Mutating a minibinder against a DUF4286 family protein

The target is a DUF4286 family protein from Pseudomonadota.

Target sequence: MSRYSLVVLLNAAEGRDEELNDWWTNTHIPDVLQIPGFISAQRHRLAEIQRDGAGREWKYLTIYQVDTDDVQNLFDELKRRAGTAQMRSTDSYAPGGQVHLFESVSPLIFPTEGLPNGETFI

Starting binder: SELRRLARRLRADELTPAEREAIDPYFDQFLADYERENPGANVDDYDPDFLFSVFKKPFIAYLEQQ

A model of the two together, with the target as the first chain:
Amino acid sequence: MSRYSLVVLLNAAEGRDEELNDWWTNTHIPDVLQIPGFISAQRHRLAEIQRDGAGREWKYLTIYQVDTDDVQNLFDELKRRAGTAQMRSTDSYAPGGQVHLFESVSPLIFPTEGLPNGETFI
Amino acid sequence: SELRRLARRLRADELTPAEREAIDPYFDQFLADYERENPGANVDDYDPDFLFSVFKKPFIAYLEQQ
Repeated sequence: MSRYSLVVLLNAAEGRDEELNDWWTNTHIPDVLQIPGFISAQRHRLAEIQRDGAGREWKYLTIYQVDTDDVQNLFDELKRRAGTAQMRSTDSYAPGGQVHLFESVSPLIFPTEGLPNGETFI
Repeated sequence: SELRRLARRLRADELTPAEREAIDPYFDQFLADYERENPGANVDDYDPDFLFSVFKKPFIAYLEQQ
């Protein structure tokens, strides 16, 4: 069984950040997570401090964790639900968003110092 | 007409699964017409899942004119 991250980069329509943030967190993510294969989602905003020369094109990032044997079916469900009550829409985002699926190629990797080998803190 | 009914339901996010499937050929034709009428447009720059949302309003208008 493969693990993936679905990476979504999006901007709000001018002056509509609060509307986009509310919808994405409280409406859209719950609808997406009803599709089998989506495990979790976390939203991010572009931090104020960046390394020199970093691009600042995308203000908002959502990362979904995905575990499925059939990626195409998962994408087909996203498409099939668009325009229905199972995928409630907004018009508060700017055009030009990006969506990329990444396949995990390692486990989570932690520092070797200061952590027990193979154990988690409780 | 049937298309105007579908446009109304799409505006409200109320399409049934069957209705969602039924509009696919019309959306494909809409995109082809849009690209022909807007030289330099590149609908391939959008993720397919965003493409429907980006063009929702113009597509509803397209359905209403059919």

Every structure and outcome here is a computer prediction, not a laboratory measurement.

The first candidate makes the binder mutations D13->E/L15->W/R20->Y. In a binder loop, D13 hydrogen-bonds to target A85 and S89, and L15 pairs backbones with target G83. R20, in helix 2, bonds to the backbone of target K79 and A82. With these mutations, predicted affinity falls, so the starting binder remains the current lead. No reliable pose emerges, perhaps because these hydrogen bonds need a precise fit.

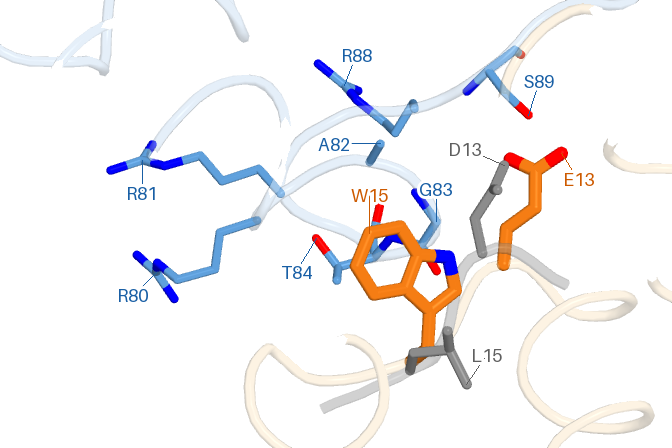
D13->E/L15->W laid onto the earlier pose near target G83 and S89, with old side chains gray, new ones orange and target residues blue. Each close-up shows one of several predicted models, with close polar atoms joined by dashes; the text follows the consensus of the predictions, so the two can differ.

D45->N/D47->M alters the loop before helix 3, where D45 has no lasting contact and D47 rests on target V99. This variant is predicted to perform better than the current lead and replaces it. M47 reaches target F75 as well as V99, while N45 stays free. Methionine probably suits this hydrophobic patch better than aspartate, though the mutations are not tested separately.

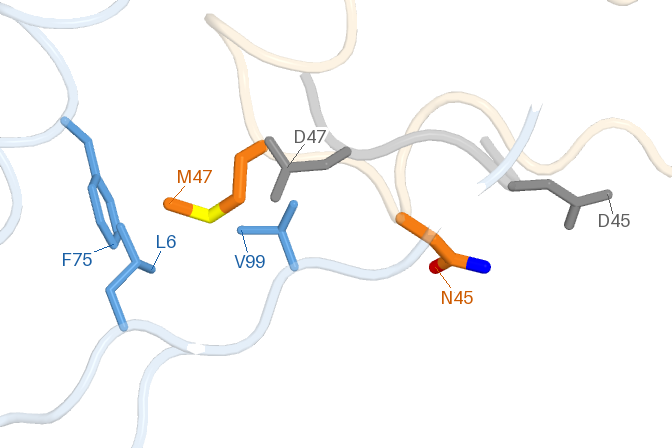
D45->N/D47->M with target L6, F75 and V99.

In E14->Y/V54->N/K57->Y, E14 and V54 start with backbone hydrogen bonds to target G83 and Y93 respectively, and K57 with a salt bridge to target D91. Introduced into this binder, the set is a predicted setback. Y14, N54 and Y57 lie against target A85, Y93 and D91, but those polar links are gone, as is the bond from binder D13 to target A85. Packing seems a poor substitute here.

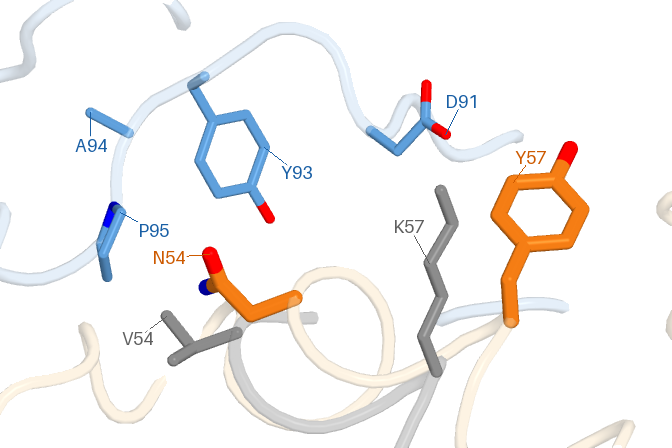
V54->N/K57->Y with target D91 and Y93.

Next comes L10->H/D13->W/Y46->Q. Binder L10, in helix 1, touches target G83, D13 holds target A85, R88 and S89, and Y46 grazes target G96 and G97. The combination is likely very detrimental to binding. The binder cannot be placed with confidence; one possible cause is that bulky tryptophan cannot reproduce aspartate's hydrogen bonding.

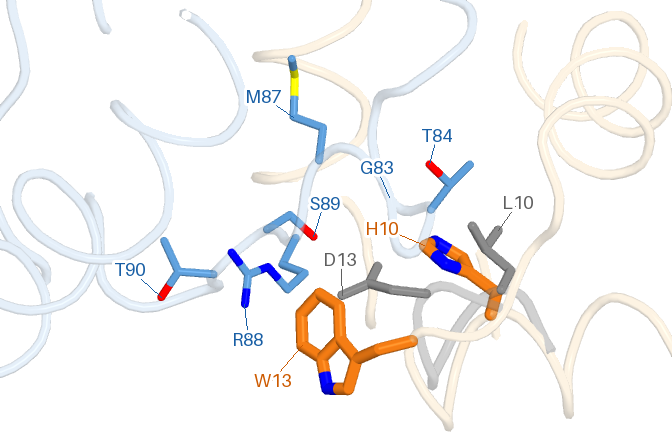
L10->H/D13->W near target G83, R88 and S89.

R9->K/L15->I/Y46->R changes L15, the partner of target G83, and two marginal contacts, R9 with that glycine and Y46 with target G96 and G97. For binding, this is predicted to be strongly detrimental. No dependable pose is available to explain it, though isoleucine, which branches near the backbone, might disturb the loop's pairing.

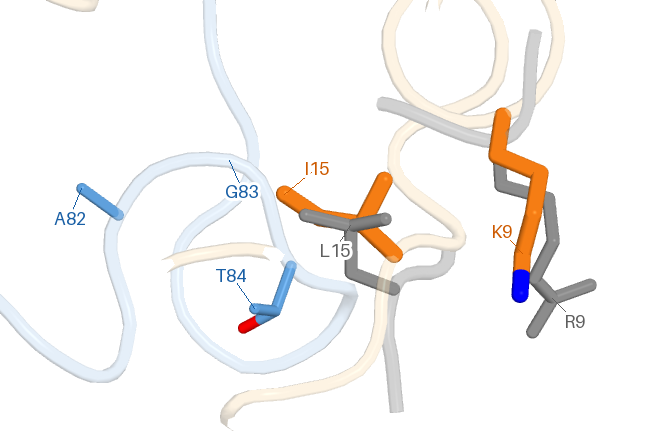
R9->K/L15->I near target A82, G83 and T84.

D49->I/F52->M changes helix 3 residues that sit against target L78 and A82 respectively. For this variant, predicted binding persists about unchanged. I49 only brushes target F75 and L78, and M52 keeps target A82, so the added hydrophobic surface apparently finds little to cover.

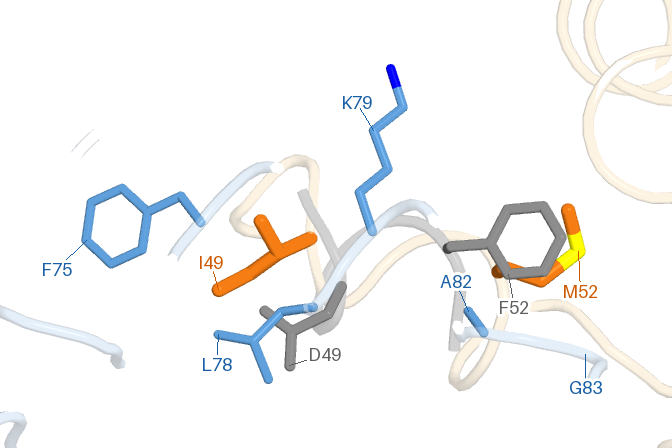
D49->I/F52->M with target F75, L78 and A82.

D33->E/D49->I again replaces the aspartate beside target L78, along with a helix 2 residue outside the interface. Computed affinity stays about where it was. E33 makes no contact and I49 still meets target L78, suggesting an even exchange.

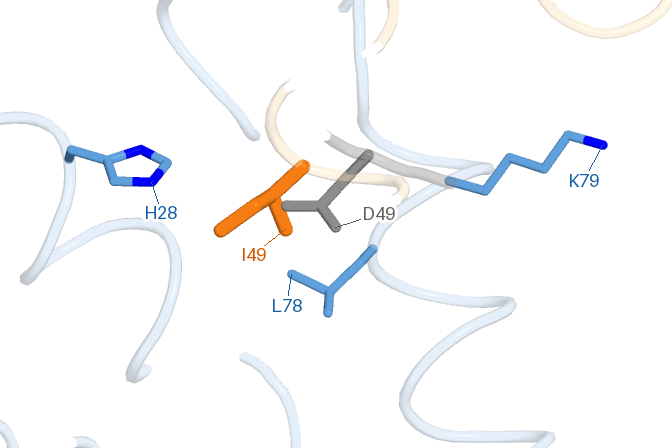
D49->I with target H28, L78 and K79.

V54->E/K56->G replaces helix 3 residues that hydrogen-bond to target Y93 and S89. The variant is predicted to perform on par with the current lead, which is kept. The pose shifts: G56 makes no contact, while E54 meets target P95 and bonds to the backbone of target G96. Gains and losses may cancel.

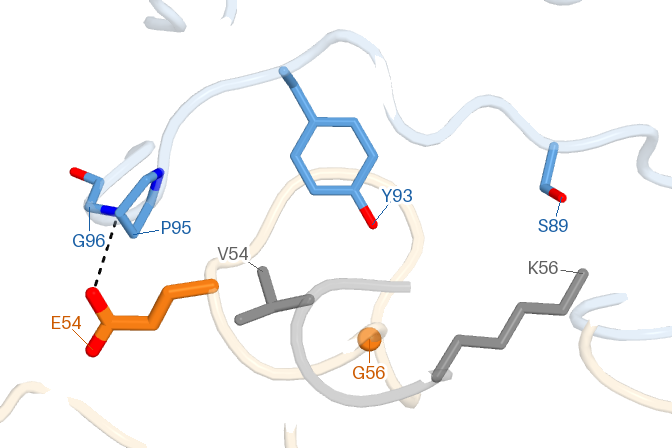
V54->E/K56->G with target S89, Y93, P95 and G96.

In L10->T/S53->I, the leucine starts against target G83 and the serine has a backbone hydrogen bond with target Y93. The pair is a setback for modelled binding. I53 keeps that bond and leans on the tyrosine, but T10 loses contact. Either the smaller residue at 10 or the nonpolar one at 53 could be responsible.

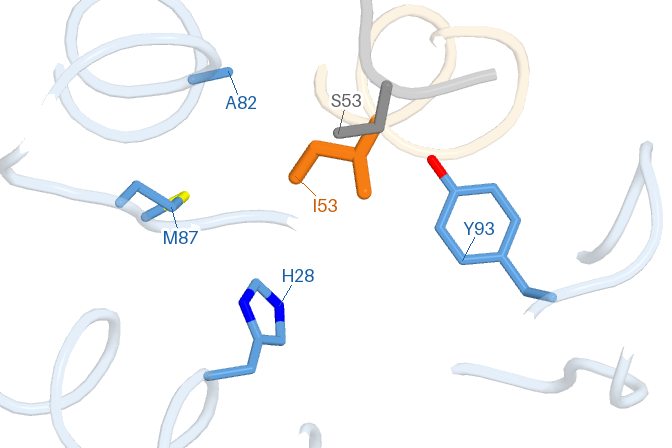
S53->I with target M87 and Y93.

R9->A/P58->Y changes an arginine that skims target G83 and a helix 3 proline with no target partner. It is predicted to benefit binding and becomes the current lead. Neither new residue touches the target, yet binder F27 now lies against target K79, D28 forms a salt bridge with that lysine, and M47 reaches target L6, while a few other contacts lapse. The effect looks indirect, perhaps through a steadier helix without proline.

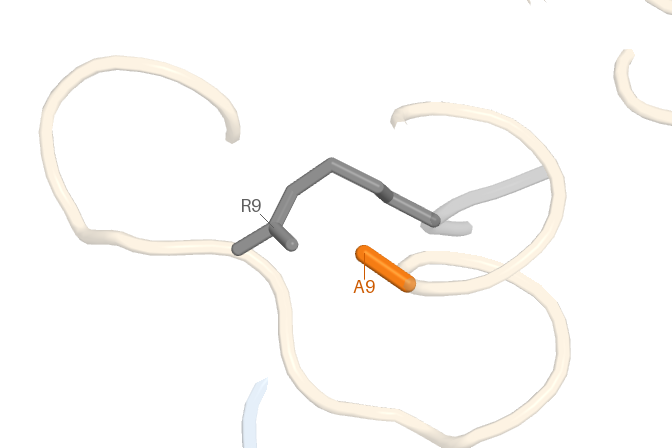
R9->A, with no target residue near enough to draw.

F52->M/S53->N acts where F52 covers target A82 and G83 and S53 touches target Y93. For binding, it is computed to be detrimental. N53 hydrogen-bonds to target Y93 and the T90 backbone, but M52 loses target G83. A flat ring may cover these small residues better than a flexible chain.

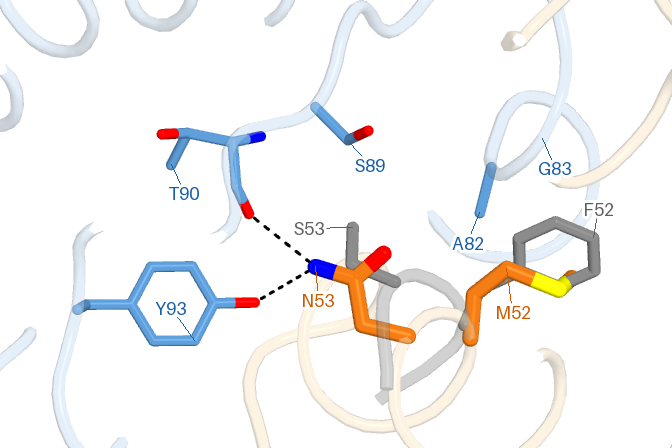
F52->M/S53->N with target A82, G83, T90 and Y93.

R11->A/N42->K/S53->N revisits the serine beside target Y93, together with two residues lacking target contacts. Predicted binding improves, and this becomes the current lead. N53 hydrogen-bonds to target Y93, though binder F50 loses its backbone bond there, and A11 and K42 remain free. The amide plausibly helps, which casts suspicion on F52->M in the previous candidate, but the other two mutations may contribute.

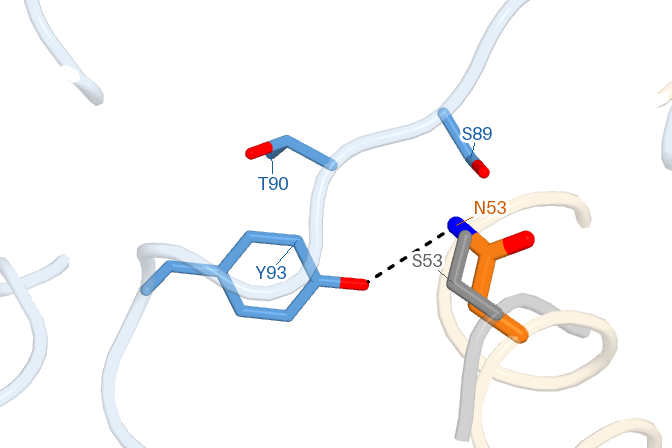
S53->N with target S89, T90 and Y93.

In I23->L/Y46->M/D49->I, helix 2 residue I23 is off the interface, Y46 now touches and hydrogen-bonds to target G96, and D49 lies against target L78 and M87. With these mutations, expected affinity falls. I49 adds target H28, but M46 makes no contact and binder F50 leaves target W23. Losing the tyrosine's hold may be part of the cost.

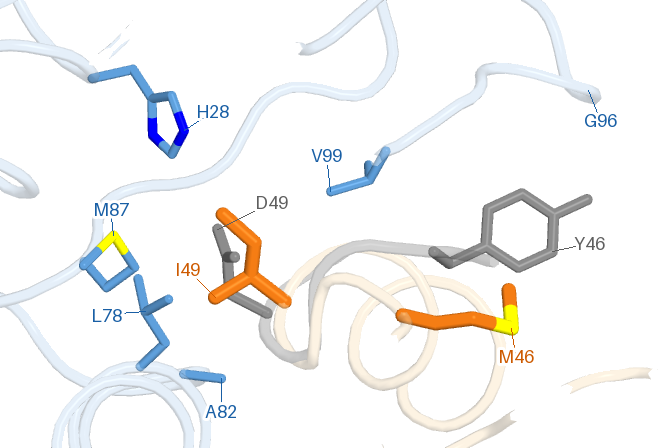
Y46->M/D49->I with target H28, L78, M87 and G96.

A18->E/D49->I pairs a noncontacting helix 2 position with the same aspartate on target L78 and M87. The variant is predicted to perform worse than the current lead. I49 trades target L78 for H28, and binder M47 loses target L6 and L78, suggesting that the neighboring loop is unsettled.

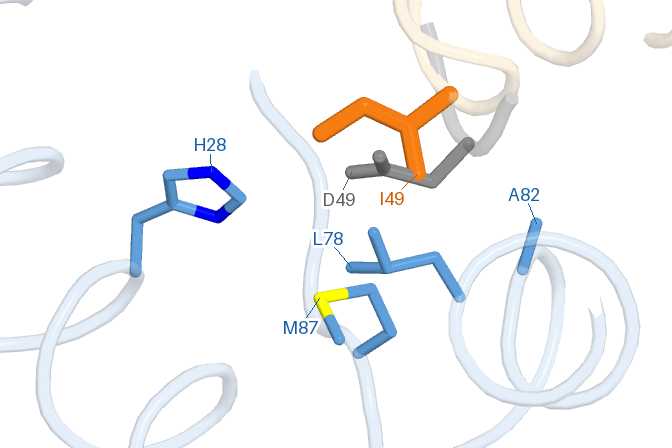
D49->I with target H28, L78, A82 and M87.

I23->L/D49->I changes the noncontacting isoleucine and that aspartate while leaving binder Y46 in place. It is a predicted setback for binding. I49 keeps target L78 and M87, but binder Y46, P48 and F50 lose packing against target G96, F75 and W23 respectively. Y46->M is therefore not needed for a decline.

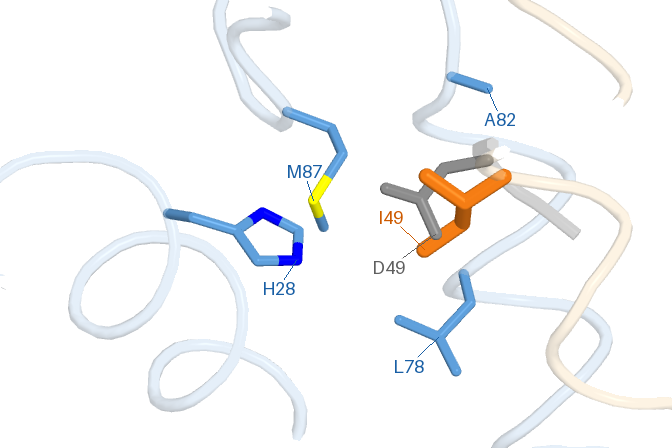
D49->I beside target L78 and M87.

R8->P/D49->I combines a helix 1 position away from the target with the aspartate on target L78 and M87. Relative to the current lead, it is likely detrimental to binding. I49 retains both partners, while binder Y46 moves onto target L6 and V8, and M47 loses target L6 and L78. Proline may strain the helix, or isoleucine may displace the loop.

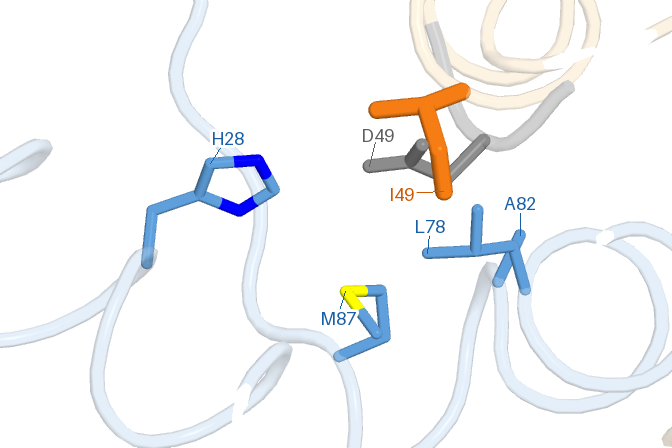
D49->I among target H28, L78, A82 and M87.

A18->E/F52->M changes the noncontacting alanine and the ring over target A82 and G83. For binding, it is predicted to be severely detrimental. E18 stays free, M52 keeps only target A82, and the salt bridge from binder D28 to target K79 disappears. This again suggests that the ring matters, although A18->E may share the blame.

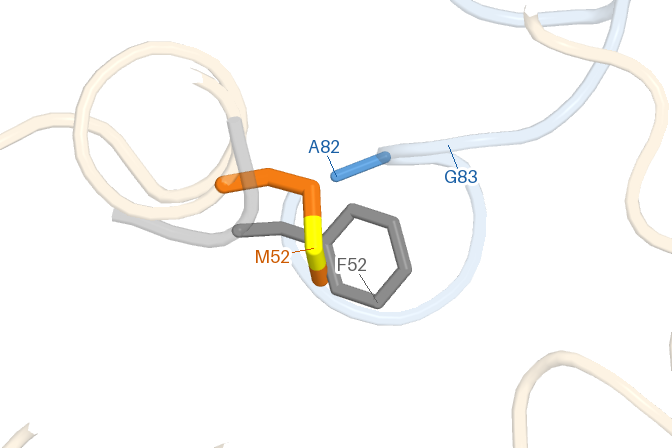
F52->M with target A82 and G83.

L31->A/D49->I alters a helix 2 leucine with no target partner and the aspartate against target L78 and M87. Modelled binding deteriorates. The pose shifts, I49 exchanges target M87 for H28, and binder F50 leaves target W23. D49->I, earlier part of neutral pairs, seems ill suited to this lead, though it is never tested alone.

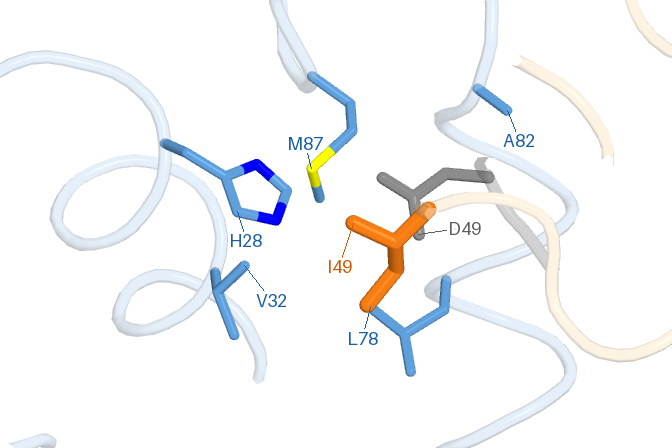
D49->I with target H28, V32, L78 and M87.

R8->P/I23->L changes two helical residues, neither in lasting contact with the target. Predicted affinity falls sharply. Both new residues stay off the interface, yet binder F27 and D28 lose target K79. Proline lacks the backbone hydrogen that a helix needs, so it may distort the fold, though leucine could also play a part.

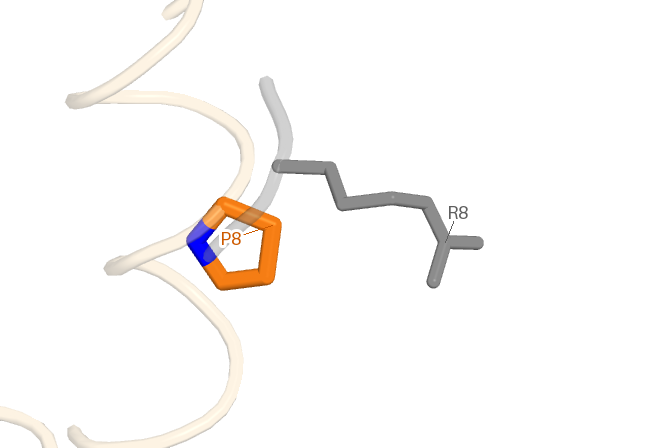
R8->P, with no target residue near enough to draw.

The best design carries R9->A/R11->A/N42->K/D45->N/D47->M/S53->N/P58->Y. It is predicted to bind far better than the starting binder, through a confidently modelled interface.

Final binder: SELRRLARALAADELTPAEREAIDPYFDQFLADYERENPGAKVDNYMPDFLFNVFKKYFIAYLEQQ

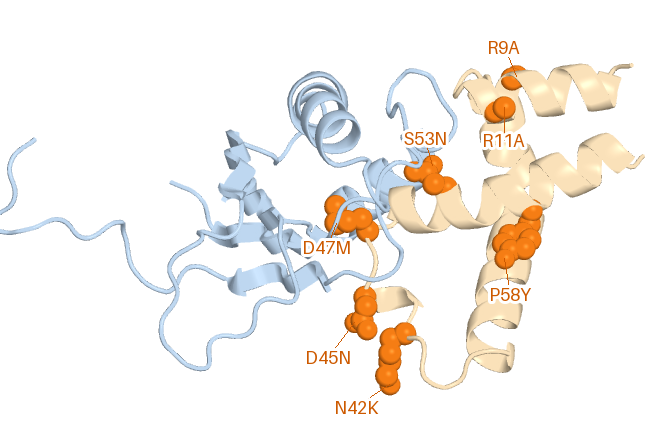
The final complex, with the target pale blue, the binder pale orange and side chains that differ from the start as orange spheres.

The predictions favor a binder that combines hydrophobic packing with well-placed hydrogen bonds. Position 47 suits a flexible nonpolar side chain, with methionine spanning target L6, V8, L78 and V99. Binder P48 rests on target F75, L78 and K79, the F50 ring sits among target L10, W23, W24 and Y93, and the F52 ring covers target A82 and G83.

On the polar side, they favor keeping binder D13, E14 and L15 paired with the target loop around G83 to S89, and R20 bonded to the target backbone. Binder F27 and acidic D28 hold target K79, while Y46, N53 and K56 hydrogen-bond to target G96, Y93 and S89, although K56 appears replaceable. Aspartate remains preferred at binder position 49 despite its nonpolar neighbors.

Because mutations always come in groups, the warnings are inferences. The predictions discourage bulky or branched replacements at binder 13 and 15, giving up the lysine at 57, isoleucine at 49 or methionine at 52 in the later leads, and proline within helix 1, even far from the target.